Biochemist: The target is a SnoaL-like domain-containing protein from Hyphomicrobiales: MAFDPAKQIELFHAAINALDFPAIEAYFAEDATYVSNGVGSLAGRAEIMAAFRRYFDDYPDQTAENSLVETLTPLSGRSVWSVRATHSKTGKPLIREGEETITFNAEGRVTRVEVTDYQEF

The starting minibinder is: MSFSEEEIRERIEFRRAHPLVFVARAIGEFERGELSLEDLAEEMREVTEELKKKPEADPRLRRKFEVFLGRAFETIEEARQ

Predicted starting complex, target first:
Amino acid sequence: MAFDPAKQIELFHAAINALDFPAIEAYFAEDATYVSNGVGSLAGRAEIMAAFRRYFDDYPDQTAENSLVETLTPLSGRSVWSVRATHSKTGKPLIREGEETITFNAEGRVTRVEVTDYQEF
Amino acid sequence: MSFSEEEIRERIEFRRAHPLVFVARAIGEFERGELSLEDLAEEMREVTEELKKKPEADPRLRRKFEVFLGRAFETIEEARQ
Repeated sequence: MAFDPAKQIELFHAAINALDFPAIEAYFAEDATYVSNGVGSLAGRAEIMAAFRRYFDDYPDQTAENSLVETLTPLSGRSVWSVRATHSKTGKPLIREGEETITFNAEGRVTRVEVTDYQEF
Repeated sequence: MSFSEEEIRERIEFRRAHPLVFVARAIGEFERGELSLEDLAEEMREVTEELKKKPEADPRLRRKFEVFLGRAFETIEEARQ
């Protein structure tokens, strides 16, 4: 049974949508990187998880929808998504769209997430 | 810190419109010292009672409610020792 990047991305996103932080953390390799066009880069699982926790404190009701999830290589895939949320301090709505490429290692752990947030241009 | 009458009304309206977001806001306010422990506890009791009367219909949001309400009550319990 071959590793299925698109399926793993769907499962990873489901864990995020559930705010299942132990499950989310388990997806990352210890030395994973997270890169976005709006924020720059985060280096290492601990830094990534701290940023996720801060983000969801700000946007606790965020829900995300994938319009596309596809395998790119045996160890990478791509998603296109939209999110809706409300800022916890201001009450202002957030609507964002973007795309994400995820690279896995041979053990199936995420080593790199590269995000392009279309509103960050 | 006390709220004016207008601020209380606006706060209740926001809680009713965005109860999950309100829970997260209240936790943050307590952590920053902007909300007393007593007020946090009372507001979380009120949100819980409102959810019993009008449960969150969206299952994705219900799960998030469990996460944030759990954090709020754990925070209250730890602060009381």

Structural biologist: Every structure and binding effect we discuss is predicted by computation rather than measured.

Biochemist: Is the binder improved by alanine in place of Leu20, proline in place of Val21 and phenylalanine in place of Leu40?

Structural biologist: It appears not; predicted binding worsens greatly. In the parent, Leu20 and Val21 rest against target Pro60 and Asp61, Val21 also meets target Thr86 and Ser88, and Leu40 makes no lasting contact. The mutant cannot be placed reliably, so the cause is unclear.

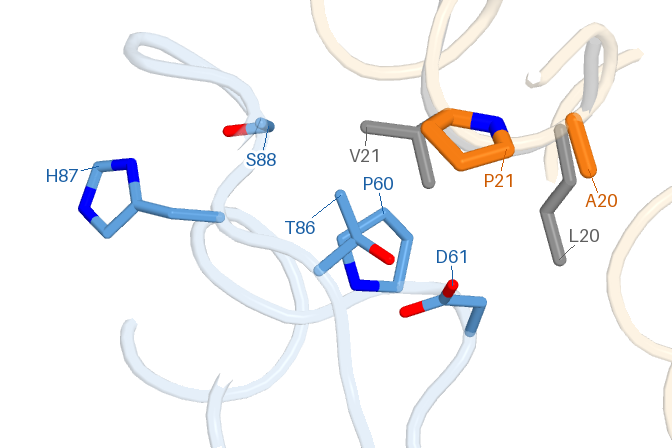
Proline replacing Val21 and alanine replacing Leu20, overlaid on the parent's pose, with old side chains gray, new ones orange and target residues, including Pro60 and Asp61, blue. Here and below, any dashes link polar atoms that lie close in one sampled model; a bond that most other predictions lack is treated as absent in the text.

Biochemist: In the model, do isoleucine in place of Val21, tyrosine in place of Lys64 and isoleucine in place of Arg71 tighten or loosen the complex?

Structural biologist: They loosen the modelled complex severely. The parent's Lys64 hydrogen-bonds to the backbone of target Asn17 and Gln62, while its Arg71 forms a salt bridge with target Asp57. Removing both positive groups may be why no convincing arrangement emerges.

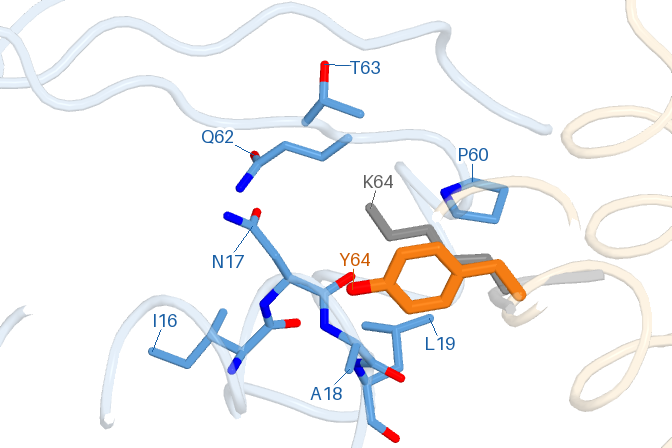
Tyrosine replacing Lys64, overlaid on the parent's pose near target Asn17, Leu19 and Gln62.

Biochemist: Is weaker binding predicted with asparagine in place of His18, lysine in place of Leu20 and serine in place of Arg32?

Structural biologist: Yes, much weaker binding is predicted. In the parent, His18 lies against target Thr86, Leu20 against target Pro60 and Asp61, and Arg32 near the target's like-charged Lys89. Any relief of that repulsion seems outweighed, though the mutant's placement is too uncertain to say how.

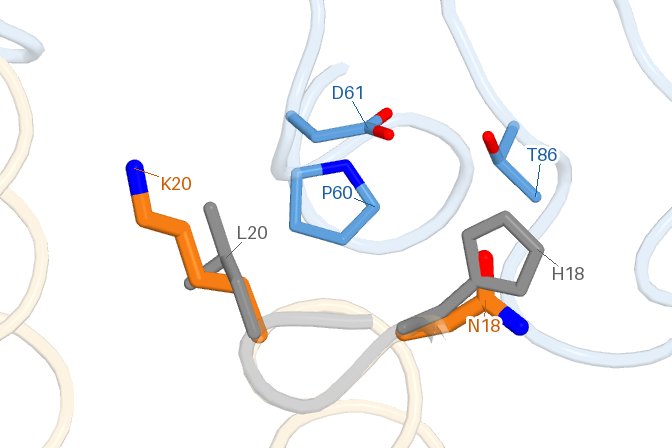
Lysine replacing Leu20 and asparagine replacing His18, overlaid on the parent's pose near target Pro60, Asp61 and Thr86.

Biochemist: Does the binder benefit from alanine in place of Leu20, threonine in place of Val67 and leucine in place of Phe68?

Structural biologist: Apparently not; predicted binding falls sharply, with no dependable pose. The parent's Phe68 covers target Leu19 and Pro60, and its Val67 grazes target Ala18 and Leu19. Smaller or more polar residues may cover this hydrophobic patch poorly, but no edit is isolated.

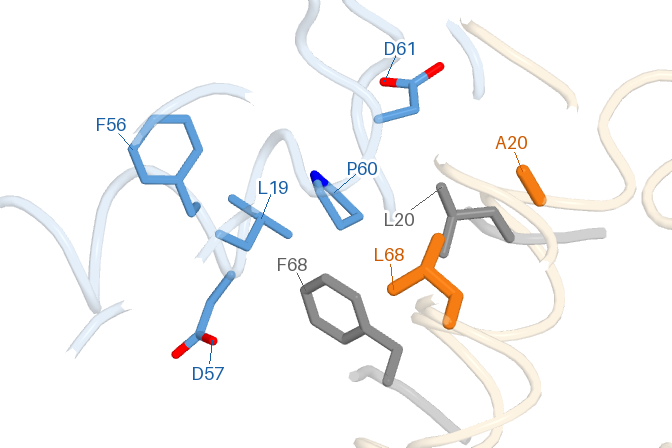
Leucine replacing Phe68 and alanine replacing Leu20, near target Leu19, Pro60 and Asp61.

Biochemist: Does alanine in place of Leu20, alone, tighten or loosen the complex?

Structural biologist: It tightens the modelled complex, and this mutant becomes the parent. Where leucine presses on target Pro60 and Asp61, alanine only brushes Pro60, and binder Val67 now settles against target Leu19. Less bulk may let the neighboring helix sit better.

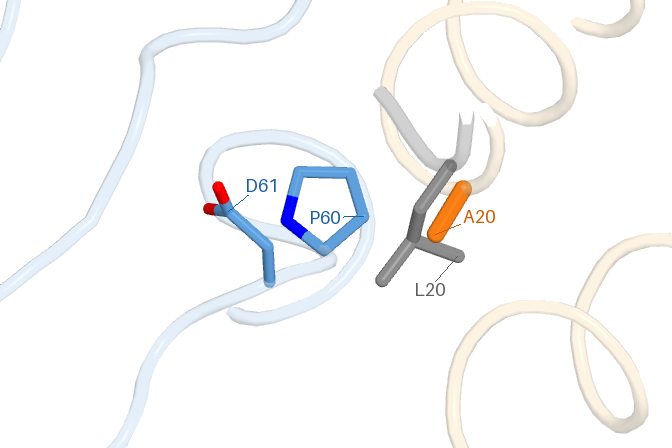
Alanine replacing Leu20, beside target Pro60 and Asp61.

Biochemist: Is glycine in place of Ala79 expected to weaken binding relative to this parent?

Structural biologist: Yes, far weaker binding is expected. Neither residue steadily touches the target, although binder Arg63 loses its contact with target Ala18. Glycine can destabilize helices, but the contacts do not clearly explain so large a drop.

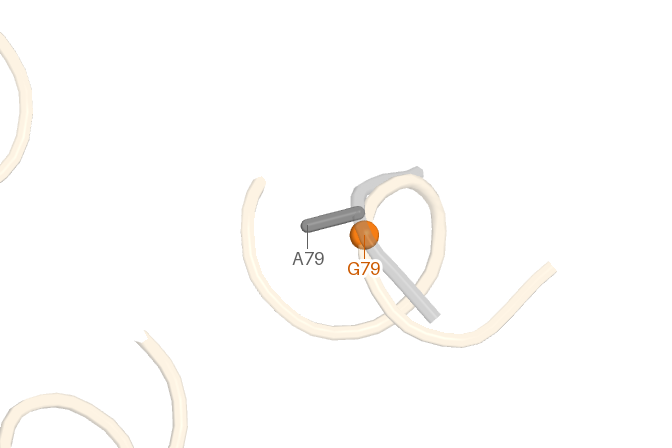
Glycine replacing Ala79, with the parent overlaid on the new pose and no target residue nearby.

Biochemist: Is the binder improved by histidine in place of Arg32, glutamate in place of Lys64 and isoleucine in place of Phe68?

Structural biologist: It appears not; predicted binding is far worse, and the pose is uncertain. Glutamate cannot donate lysine's hydrogen bonds to the target backbone, and isoleucine lacks the ring that covers target Leu19 and Pro60. Either loss could outweigh removing a positive charge near target Lys89.

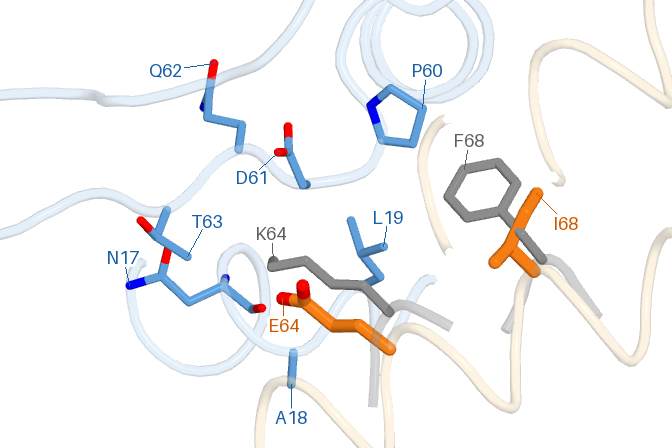
Glutamate replacing Lys64 and isoleucine replacing Phe68, overlaid on the parent's pose near target Asn17, Leu19, Pro60 and Gln62.

Biochemist: Is the complex tighter or looser with glutamate in place of Ala17, proline in place of Val21 and glutamine in place of Lys54?

Structural biologist: Tighter in the model, and all three edits carry forward. Proline keeps valine's contacts with target Pro60, Asp61, Thr86 and Ser88, while binder His18 gains a hydrogen bond to Thr86. Proline's rigidity near the start of its helix may help position that histidine. Binder positions 17 and 54 make no lasting target contact, but could share the credit.

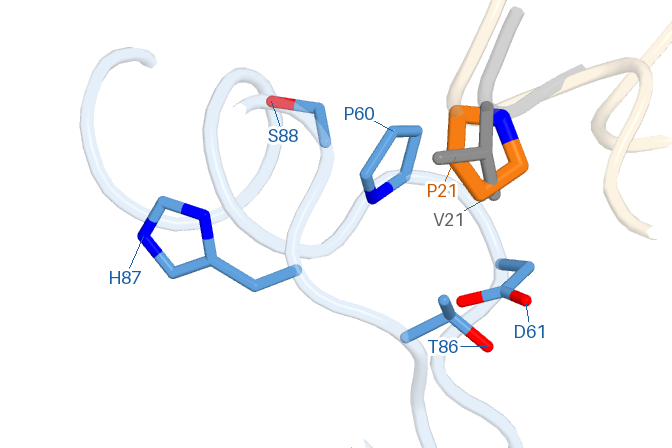
Proline replacing Val21, among target Pro60, Asp61, Thr86 and Ser88.

Biochemist: Would weaker binding be predicted with phenylalanine in place of Leu40, methionine in place of Leu51 and glycine in place of Ala79?

Structural biologist: No, comparable binding is predicted, and the parent stays. None of these positions steadily contacts the target, before or after. Gly79 is tolerated here, suggesting that its effect depends on the surrounding sequence.

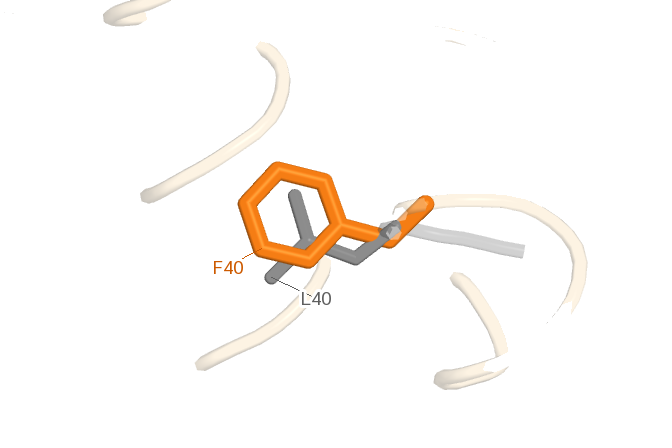
Phenylalanine replacing Leu40, with no target residue nearby.

Biochemist: Does histidine in place of Pro21 improve the binder?

Structural biologist: It appears not; predicted binding drops steeply, leaving no trustworthy pose. Proline, like valine, fits among target Pro60, Asp61, Thr86 and Ser88. Histidine's larger, polar ring probably suits that space poorly.

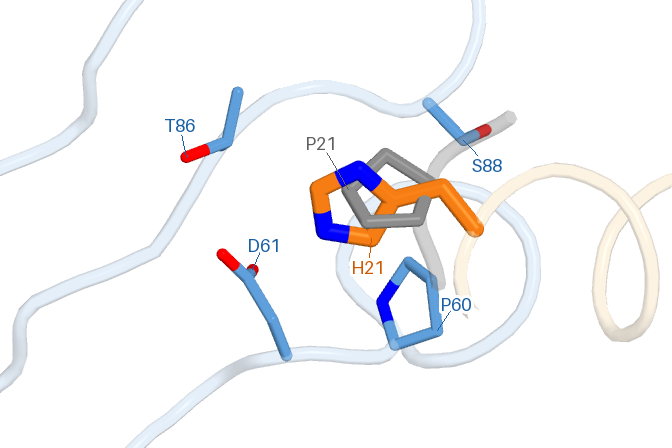
Histidine replacing Pro21, near target Pro60, Asp61, Thr86 and Ser88.

Biochemist: Do phenylalanine in place of Leu40, methionine in place of Leu51 and leucine in place of Phe73 tighten or loosen the complex?

Structural biologist: They loosen the computed complex greatly. None of these positions holds a target contact, yet binder Lys64 parts from target Thr63, and binder Val67 from target Leu19. Altered packing within the binder may shift its fourth helix.

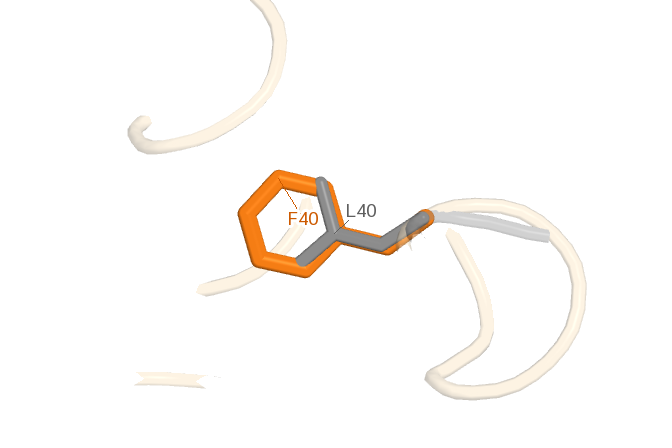
Phenylalanine replacing Leu40, with the parent overlaid on the new pose and no target residue nearby.

Biochemist: Would leucine in place of Phe73, by itself, be expected to weaken binding?

Structural biologist: No, similar binding is expected, so the parent is kept. Position 73 still has no stable target contact, and binder Lys64 again loses target Thr63. That contact seems dispensable, and this edit alone does not account for the previous drop.

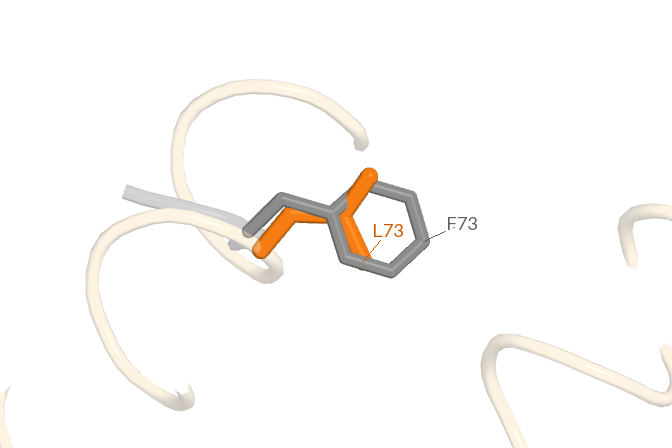
Leucine replacing Phe73, with no target residue nearby.

Biochemist: Is the binder improved by methionine in place of Arg63?

Structural biologist: It appears not; predicted binding hardly changes, and arginine stays. Methionine still leans on target Ala18 but gives up arginine's hydrogen bond to its backbone, suggesting that this bond adds little.

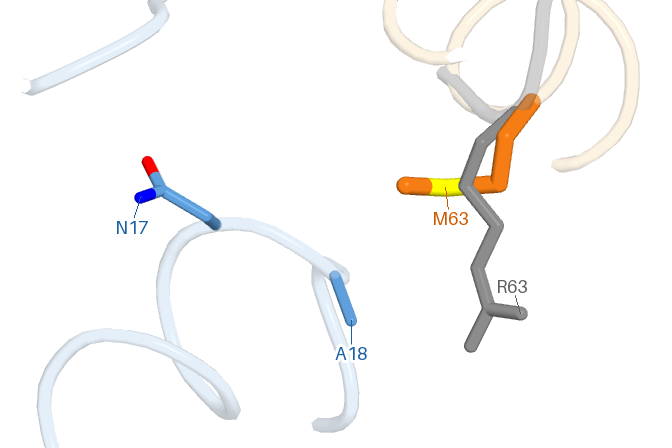
Methionine replacing Arg63, beside target Asn17 and Ala18.

Biochemist: Does the complex tighten or loosen with tyrosine in place of Arg25, lysine in place of Arg60 and asparagine in place of Arg71?

Structural biologist: It loosens drastically in the model. In the parent, Arg25 hydrogen-bonds to the backbone of target Ser88 and Lys89, while Arg60 and Arg71 form salt bridges with target Glu65 and Asp57, respectively. Arginine's reach and charge plausibly matter, but without a reliable pose the losses cannot be traced.

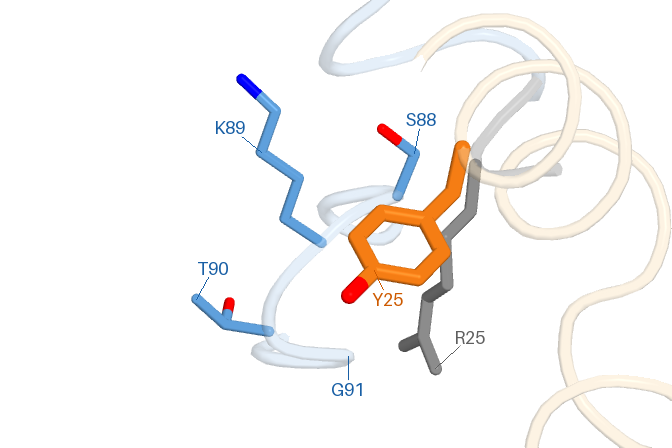
Tyrosine replacing Arg25, overlaid on the parent's pose near target Ser88 and Lys89.

Biochemist: Would a mutant with methionine in place of Phe68 be expected to bind less well?

Structural biologist: Yes, much weaker binding is expected. Phenylalanine spans target Leu19 and Pro60, whereas methionine keeps only Pro60. A flexible hydrophobic chain seems a poor substitute for the broad ring.

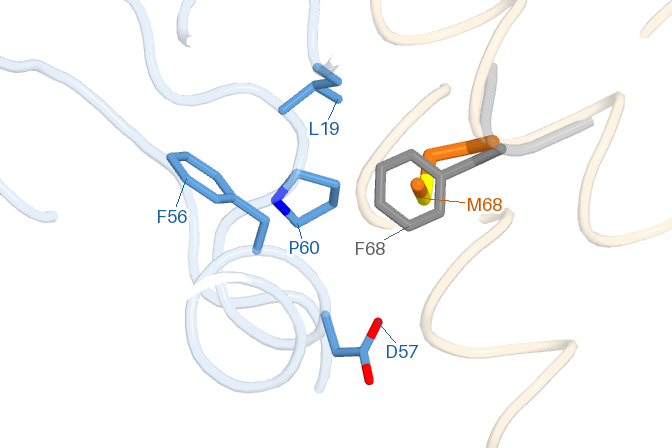
Methionine replacing Phe68, near target Leu19, Phe56 and Pro60.

Biochemist: Does lysine in place of Arg25 improve the binder?

Structural biologist: Apparently not; predicted binding worsens greatly. Lysine only skims target Ser88, losing the backbone hydrogen bonds to Ser88 and Lys89, and binder His18 loses its bond to target Thr86. Charge alone seems insufficient without arginine's longer reach and branched hydrogen-bonding tip.

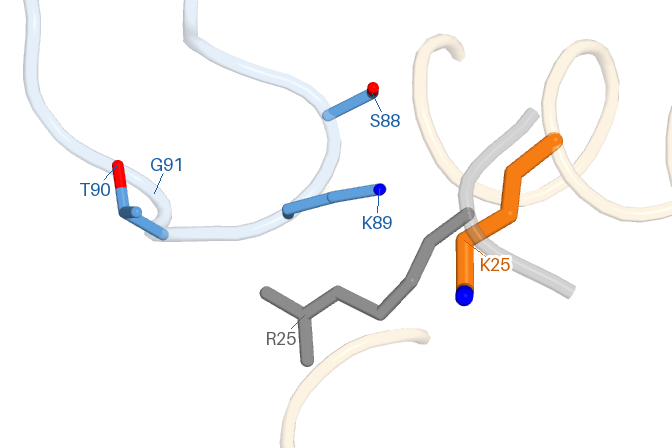
Lysine replacing Arg25, near target Ser88 and Lys89.

Biochemist: Do leucine in place of Pro21, valine in place of Ala24 and histidine in place of Lys64 tighten or loosen the complex?

Structural biologist: They loosen the modelled complex severely, and no clear pose remains. The parent's Pro21 and Ala24 both sit against target Pro60, so larger residues may crowd it. Histidine may also miss lysine's backbone partners, though these effects cannot be separated.

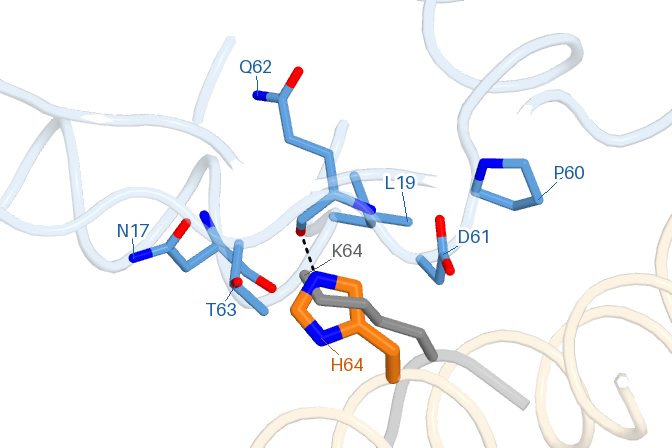
Histidine replacing Lys64, near target Asn17, Leu19 and Gln62.

Biochemist: Is weaker binding predicted with asparagine in place of Lys64?

Structural biologist: Yes, far weaker binding is predicted. Lysine bonds to the backbone of target Asn17 and Gln62 and lies along target Leu19 and Asp61 through Thr63. The mutant adopts a different pose, with asparagine touching target Ala18 and hydrogen-bonding to target Asp20. Lysine's length and charge probably anchor the original arrangement.

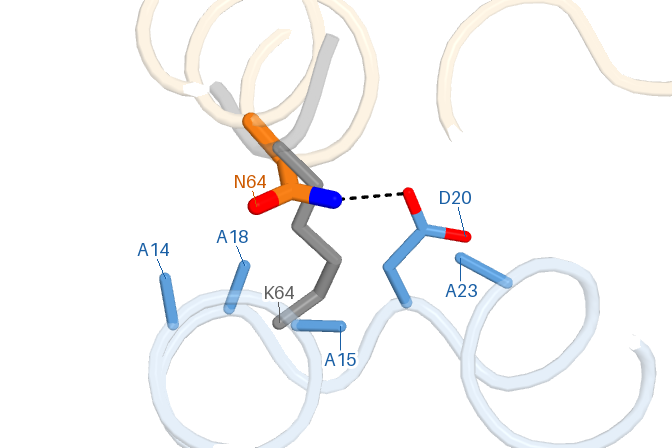
Asparagine replacing Lys64, with the parent overlaid on the new pose near target Ala18 and Asp20.

Biochemist: Which design is best overall?

Structural biologist: The one with glutamate in place of Ala17, alanine in place of Leu20, proline in place of Val21 and glutamine in place of Lys54. It is predicted to bind far better than the start, and its sequence is: MSFSEEEIRERIEFRREHPAPFVARAIGEFERGELSLEDLAEEMREVTEELKKQPEADPRLRRKFEVFLGRAFETIEEARQ

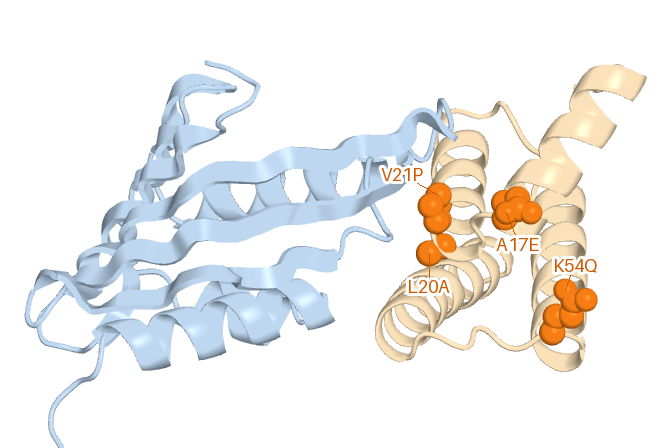
The final complex, with the target pale blue, the binder pale orange and side chains that differ from the start as orange spheres.

Biochemist: What does this target want from a binder?

Structural biologist: The predictions favor long, positive hydrogen-bond donors aimed at the target backbone: Arg25 for target Ser88 and Lys89, and Lys64 for target Asn17 and Gln62. They also favor a broad ring, Phe68, across target Leu19 and Pro60, with compact binder residues at 20, 21 and perhaps 24. Binder His18, Val67 and the salt bridges from Arg60 and Arg71 may add support, though none is edited alone, while position 63 tolerates methionine.

They argue against adding bulk at binder positions 20 and 21, shortening Arg25 or Lys64, and removing the Phe68 ring. Even edits away from the interface can cost predicted binding, depending on the residues that accompany them.